Engineer: How does a small helical protein grip a site where aromatic and aliphatic side chains sit among charges of both signs? It has to cover the greasy parts while giving the polar groups partners to replace water. Our target is a glutaredoxin family protein from Actinomycetes, and the design is a 94-residue minibinder.

Target sequence: MDPTSRAARVTLYSRTGCHLCEVAEEVVARVCADLGEGYDVVLVDGDPELQRRFSDEVPVTFVDGRQHDFWRVDEARLRAALR

Starting binder: SFEREKLKLISELKGAKKMYDNGQVDEEFYRELRRVIRDIFEFIDKNELKISDEFENLMNEIQADLREAQRTGQPMKLNPGDMILKLIKLLAQQ

Predicted starting complex, target first:
């Protein structure tokens, strides 16, 4: 039986109180739903290592373990990266 | 407030411009530049601003340039001084 906890192809690093993060997640969620992919949202709040790494650049989007975009997510670019 | 946020962003852009004009184009400069650019995106989205095509195109060009610069380790292609002045002008029109 395959593990049910496989990491999604897309990870969005986010924080609370961030409008840009909310908009980015809407794009990620829509694209992932259309393509049958999953995504994870990781809050940097309360994680000192993630805050040090990403705090001034959130939202940061990763696809297949590589940084894909930051701030706004271009829907066409994300779709292309997931093909 | 809207006006207070706008004036804060303009002030931060002027600060980055001063760093650039003094020849400080190092990691600290780019960190400050990225931070203020991010805050401009947030300002636009938070307030649902209907900005001109010129403003929209510039913001998109800046993000694409910074994305490529990060990928290659090379400096951004846009002249930071010219870019900052354009952003100040466009923000002031809001």
């Amino acid at each position: 039986m395959d593990p049910t906890s496989r990491a999604a192809r897309v990870t969005l690093y986010s924080r609370t109180g961030c409008h840009l993060c909310e908009v980015a997640e809407e794009v990620v969620a829509r694209v992932c739903a259309d393509l049958g992919e999953g995504y994870d949202v990781v809050l940097v709040d309360g994680d000192p290592e993630l805050q040090r790494r990403f705090s001034d650049e959130v939202p940061v989007t990763f696809v297949d373990g590589r940084q894909h975009d930051f701030w706004r997510v271009d829907e066409a670019r994300l779709r292309a990266a997931l093909r | 407030s809207f006006e207070r946020e706008k004036l804060k962003l303009i002030s931060e852009l002027k600060g980055a411009k001063k760093m650039y004009d003094n020849g400080q184009v190092d990691e600290e400069f780019y960190r400050e530049l990225r931070r203020v650019i991010r805050d401009i995106f947030e300002f636009i989205d938070k307030n649902e601003l209907k900005i001109s095509d010129e403003f929209e195109n510039l913001m998109n060009e800046i993000q694409a340039d910074l994305r490529e610069a990060q990928r290659t380790g090379q400096p951004m292609k846009l002249n930071p001084g010219d870019m900052i002045l354009k952003l100040i002008k466009l923000l002031a029109q809001q």

Analyst: Every structure and outcome here is a computed view of the interface, not a laboratory measurement. Each candidate is compared with the template, meaning the best design so far.

Engineer: Give me a call on R38K+F41Y+L66P: keep, cut, or indifferent?

Analyst: Cut; predicted binding is far worse, with no reliable placement on the target. In the template, binder Arg38 and Phe41 on helix 2 and Leu66 on helix 3 all touch target Trp71. Proline could disrupt helix 3, but its effect cannot be separated from the other substitutions.

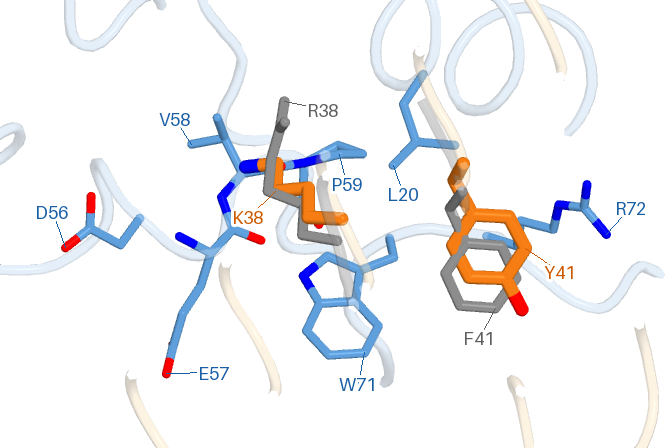
R38K+F41Y overlaid on the template's pose near target Leu20, Val58, Trp71 and Arg72, with old side chains gray, new ones orange and target residues blue. In every panel, a dashed line is a polar contact in that particular model; a bond that most other predictions lack is treated as absent in the text.

Engineer: Should R34K+I37F+F41I bind worse than the template?

Analyst: Yes, far worse in the prediction. All three helix 2 positions still touch target Trp71, and binder Lys34 gains a salt bridge to target Glu57. However, binder Glu42 loses its hydrogen bonds to the target backbone, and binder Glu56 its bridge to target Arg72. Reshaping the hydrophobic face may pull these polar partners out of register.

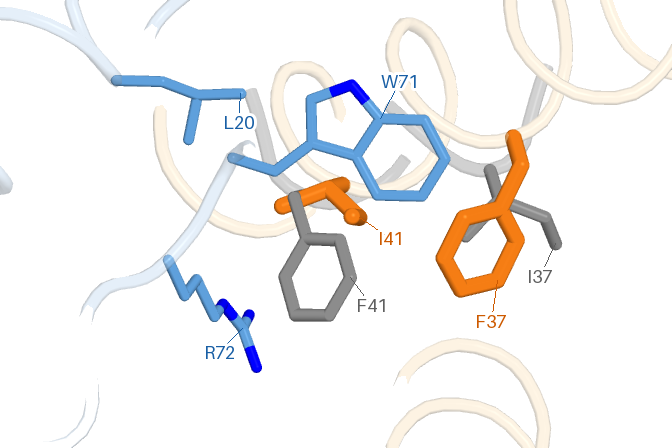
F41I+I37F beside target Leu20, Trp71 and Arg72.

Engineer: Would R34L+N60L+L66S hurt how this binder sticks?

Analyst: Yes, it is predicted to hurt badly, leaving the bound arrangement uncertain. Binder Arg34 and Leu66 originally lie against target Trp71, while binder Asn60 only grazes target Arg72. A small polar serine would cover the tryptophan poorly, though any of the three could contribute.

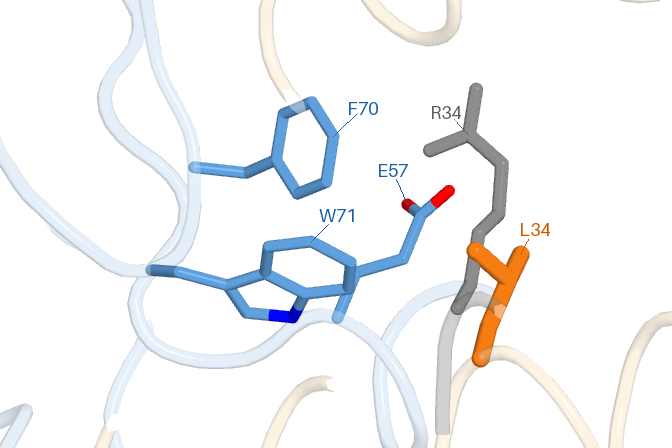
R34L with target Glu57, Phe70 and Trp71.

Engineer: Could R34L+E56W+L66D give a tighter hold?

Analyst: No, the expected hold is much looser, and no convincing complex emerges. Tryptophan cannot reproduce binder Glu56's salt bridge to target Arg72, and aspartate puts a charge where binder Leu66 meets target Phe70 and Trp71. Both are plausible costs, but neither is isolated.

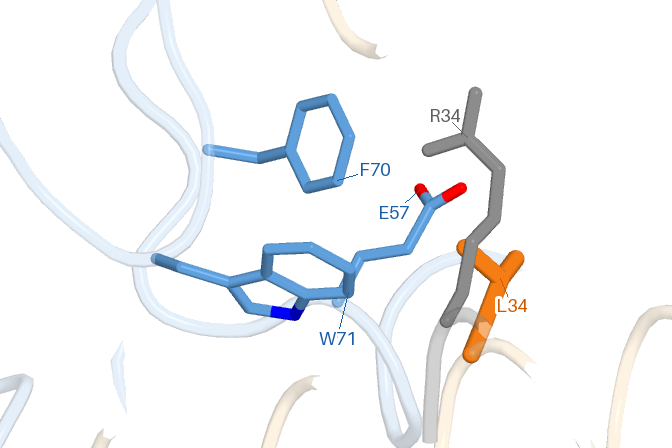
R34L near target Glu57, Phe70 and Trp71.

Engineer: Characterise the binding outcome of R35K.

Analyst: Essentially unchanged binding, as modelled. Binder Arg35 on helix 2 has no stable partner, and lysine just brushes target Asp56. Keeping the charge at an uninvolved position seems to matter little, so the starting design remains the template.

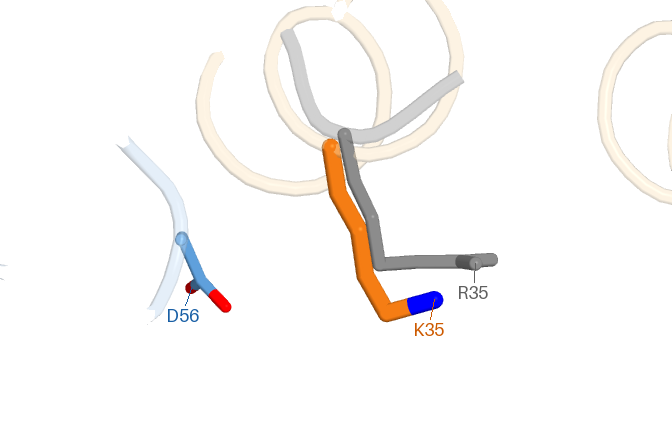
R35K beside target Asp56.

Engineer: Categorise R38I+Q63V+L66W: affinity-enhancing, affinity-reducing, or affinity-neutral.

Analyst: Strongly affinity-reducing by prediction, without a dependable binding geometry. In the template, binder Arg38 hydrogen-bonds to the backbone of target Val58, and binder Gln63 on helix 3 to target Asp69 and the backbone of target Phe70 and Arg72. Isoleucine and valine side chains cannot make those bonds, and tryptophan may crowd its neighbours. Their individual shares are unknown.

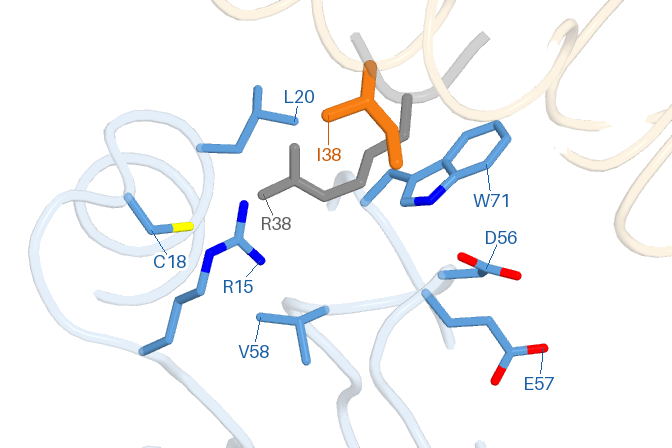
R38I among target Arg15, Leu20, Val58 and Trp71.

Engineer: Keep, cut, or indifferent on R31K+N60D+L85E?

Analyst: Keep; predicted binding improves greatly, and all three enter the template. On helix 2, binder Arg31 has no lasting contact, whereas Lys31 forms a salt bridge with target Asp56 and a hydrogen bond to the backbone of target Arg52. Binder Arg34 also engages that aspartate, and binder Asp45 reaches target Leu20, although hydrogen bonds to target Asp69 and Gln67 disappear.

Binder Asp60 still only grazes target Arg72, and binder Glu85 on helix 4 has no steady target partner. Positive charges gathering around the target's acidic edge are therefore the likeliest explanation, but no candidate tests R31K alone.

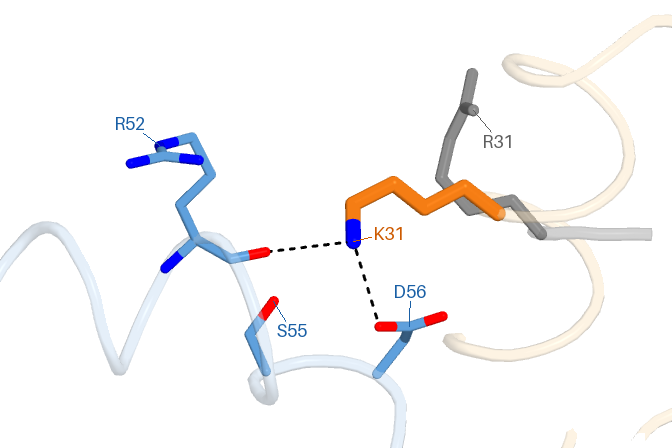
R31K with target Arg52, Ser55 and Asp56.

Engineer: On this new template, should R35K make binding worse?

Analyst: Yes, it is predicted to be worse. Binder Arg35 now brushes target Asp56, and lysine loses that touch. Binder Lys31 also loses its salt bridge and hydrogen bond, while binder Arg34 picks up target Glu57. A previously neutral substitution may matter now because it borders a new polar network.

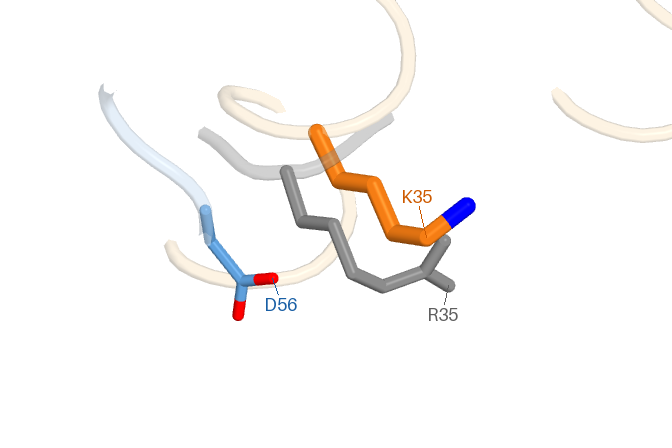
R35K near target Asp56.

Engineer: Would K46N hurt binding?

Analyst: Yes, it is expected to hurt a great deal. Binder Lys46 on helix 2 rests against target His19, which the shorter asparagine scarcely reaches. Far along that helix, binder Lys31 and Arg34 lose contacts, while helix 3 gains hydrogen bonds. This suggests that the long lysine helps set how the whole binder sits.

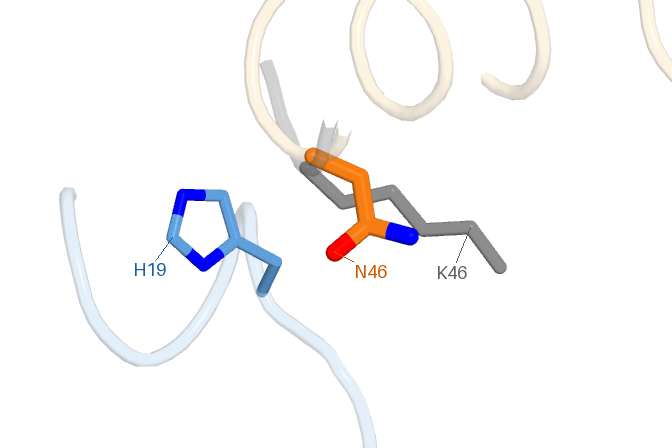
K46N beside target His19.

Engineer: Could I37L+E56D+Q70R tighten the hold?

Analyst: No, the modelled hold is far looser. Binder Leu37 still meets target Trp71, and binder Arg70 on helix 3 adds a salt bridge to target Glu57. But target Arg72 loses its bridges to binder positions 56 and 45 and its backbone bond to binder Gln63. Aspartate may be too short at position 56, though the other substitutions could share responsibility.

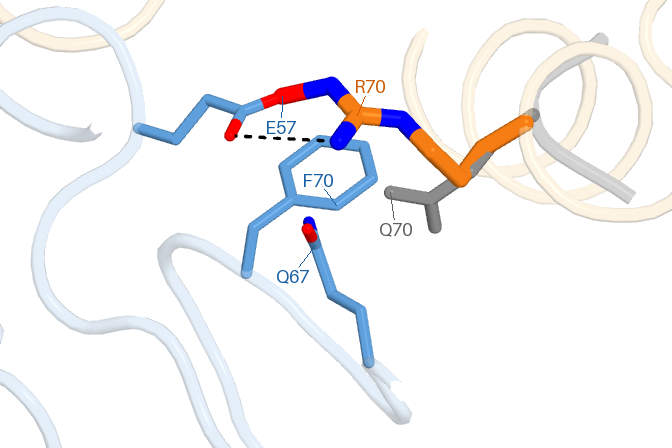
Q70R with target Glu57, Gln67 and Phe70.

Engineer: Characterise the outcome of L66F.

Analyst: Improved binding is predicted, so Phe66 joins the template. Like leucine, it sits against target Phe70 and Trp71, but its broad ring probably covers that aromatic pair more fully. Binder Arg38 also trades contact with target Leu20 for target Asp56 and Glu57.

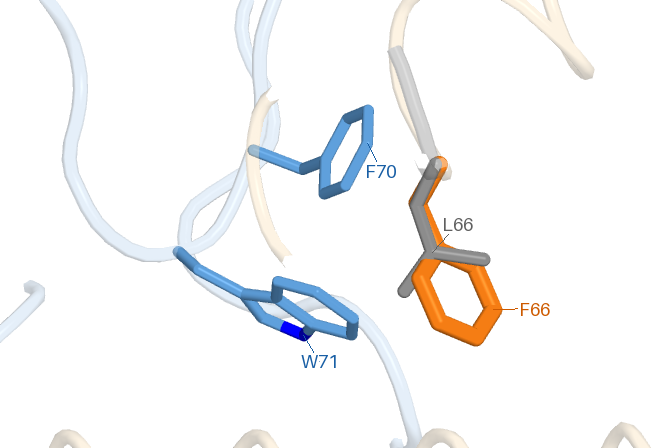
L66F against target Phe70 and Trp71.

Engineer: Is R38A affinity-enhancing, affinity-reducing, or affinity-neutral?

Analyst: Sharply affinity-reducing, as computed. Binder Arg38 lies along target Asp56, Glu57, Val58 and Trp71 and hydrogen-bonds to the valine's backbone. Alanine keeps only the tryptophan contact. Arginine's reach and bonding apparently outweigh any repulsion from nearby target Arg15.

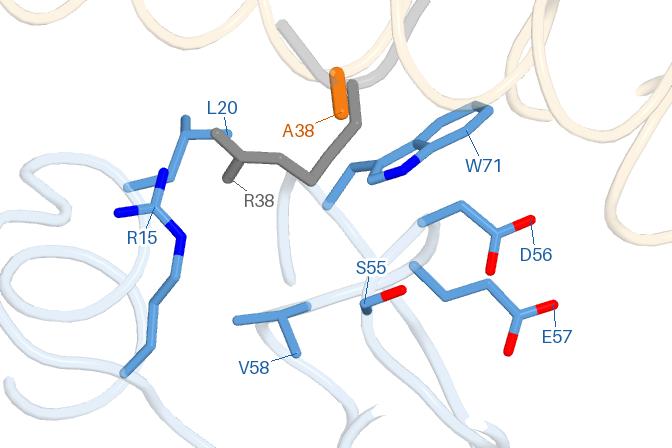
R38A among target Arg15, Asp56, Glu57, Val58 and Trp71.

Engineer: Your call on F41L: keep, cut, or indifferent?

Analyst: Cut; predicted binding worsens. Binder Phe41 spans target Leu20, Trp71 and Arg72, while leucine reaches only the first two. Binder Glu56 and Gln63 also lose their bonds to that arginine, so the ring may help hold it in place for them.

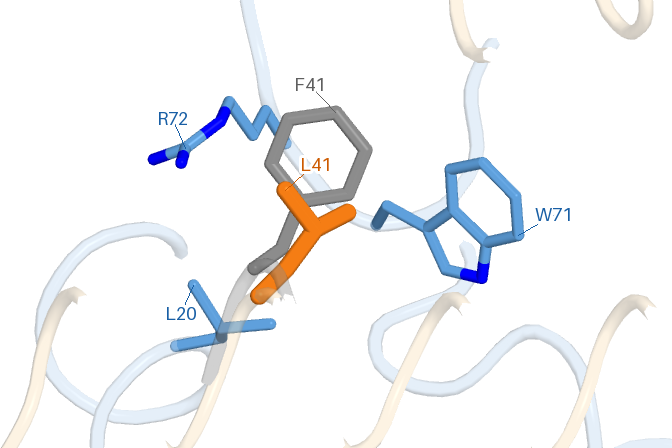
F41L with target Leu20, Trp71 and Arg72.

Engineer: Should F41R+E42K+L78R bind worse than the template?

Analyst: Yes, far worse by prediction, with no trustworthy docked structure. Binder Glu42 normally hydrogen-bonds to the backbone of target His19 and Leu20, an acceptor role that lysine cannot fill. Binder Arg41 would also bring positive charge near target Arg72. Binder Leu78 lies in a loop without steady target contact, but its replacement cannot be excluded as a cause.

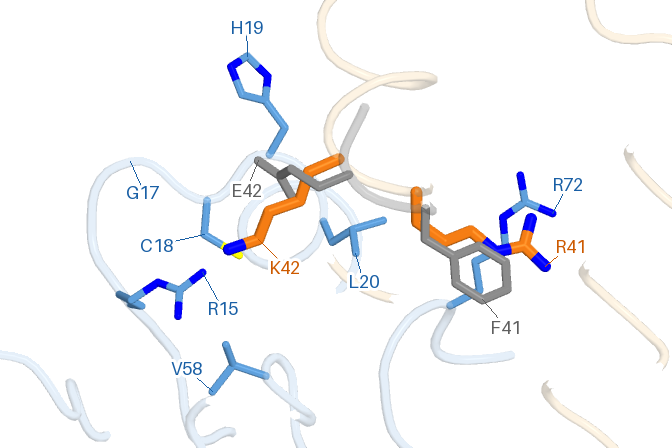
E42K+F41R overlaid on the template's pose near target Cys18, His19, Leu20 and Arg72.

Engineer: Would F41Y alone hurt how the binder sticks?

Analyst: Yes, it is predicted to hurt. Tyrosine retains the contacts with target Leu20, Trp71 and Arg72. Elsewhere, binder Arg67 loses a hydrogen bond to target Arg72's backbone, and binder Gln70 leaves target Phe70. The added hydroxyl may nudge the fit, though the ring's own contacts do not explain the result.

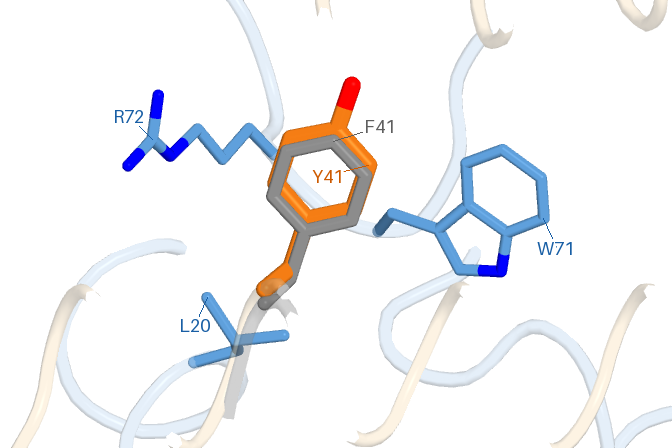
F41Y beside target Leu20, Trp71 and Arg72.

Engineer: Could I37V give a tighter hold?

Analyst: No, a looser hold is expected. Valine still touches target Trp71, while binder Arg38 regains target Leu20 and binder Gln70 loses target Phe70. With one carbon fewer, valine perhaps fills the space beside the tryptophan less snugly.

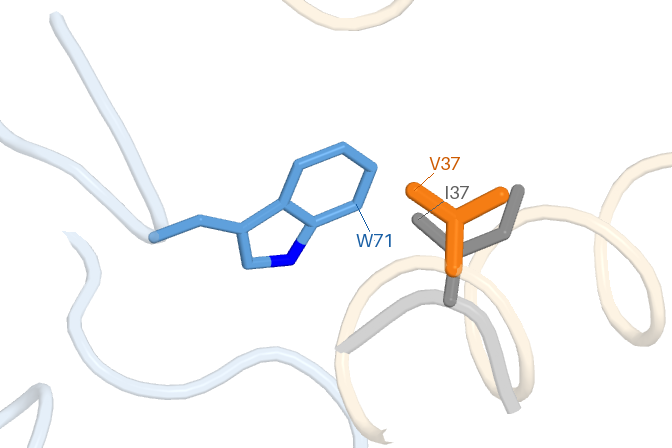
I37V against target Trp71.

Engineer: Characterise the binding outcome of M59E.

Analyst: Impaired binding, as modelled. Binder Met59 on helix 3 has no consistent target contact, and glutamate gains a salt bridge to target Arg72. Yet binder Glu56 loses its own bridge there, and binder Arg38 leaves target Asp56 and Glu57. Binder Gln70 gains hydrogen bonds, but the new acid seems mainly to compete for an arginine that already has a partner.

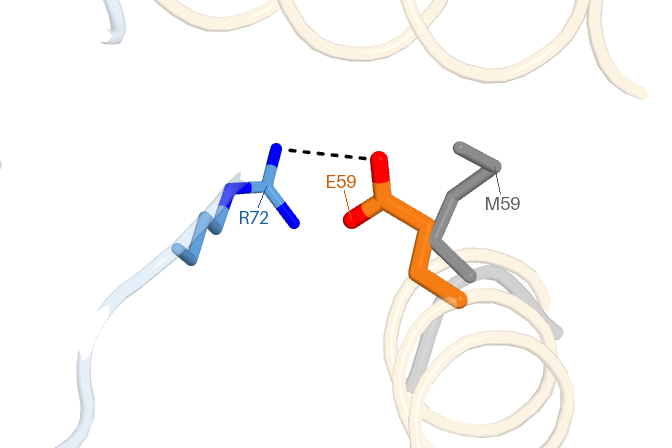
M59E near target Arg72.

Engineer: Categorise E42A+Q63M+F66L: affinity-enhancing, affinity-reducing, or affinity-neutral.

Analyst: Heavily affinity-reducing in the prediction. Binder Ala42 and Met63 keep some packing but lose the hydrogen bonds to the target backbone, and binder Leu66 touches target Trp71 without target Phe70. Binder Lys31's salt bridge goes too. Returning to leucine undoes an earlier predicted gain, and the lost bonds probably add to the cost.

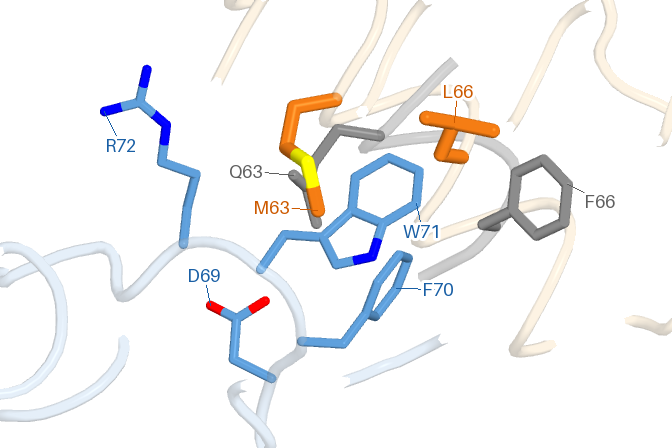
Q63M+F66L with target Asp69, Phe70, Trp71 and Arg72.

Engineer: Which design comes out best overall?

Analyst: The one carrying R31K+N60D+L66F+L85E. It is predicted to bind far better than the start, and its interface is modelled with confidence.

Final binder: SFEREKLKLISELKGAKKMYDNGQVDEEFYKELRRVIRDIFEFIDKNELKISDEFENLMDEIQADFREAQRTGQPMKLNPGDMIEKLIKLLAQQ

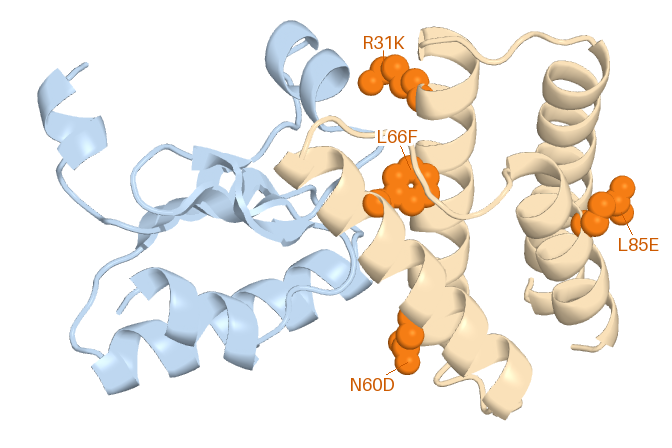
The whole final complex, with the target pale blue, the binder pale orange and side chains that differ from the start as orange spheres.

Engineer: So what does this target want from a binder?

Analyst: The predictions favor a closely fitted hydrophobic cover for target Trp71 and its neighbours, supplied by helices 2 and 3. On the binder, that means isoleucine over valine at 37, phenylalanine over leucine or tyrosine at 41, and phenylalanine over leucine at 66.

Around that centre, they favor long basic side chains: binder Lys31, Arg34 and Arg35 by target Asp56, binder Arg38 reaching the backbone of target Val58, and binder Lys46 against target His19. The best design also keeps binder Glu42 and Gln63 bonded to the target backbone and binder Glu56 paired with target Arg72, although those three are only ever changed in combinations.

The predictions argue against shortening binder positions 38 and 46, adding a competing acid at 59 and, less certainly, putting proline or small polar residues at 66. A new salt bridge is best judged together with the contacts it displaces.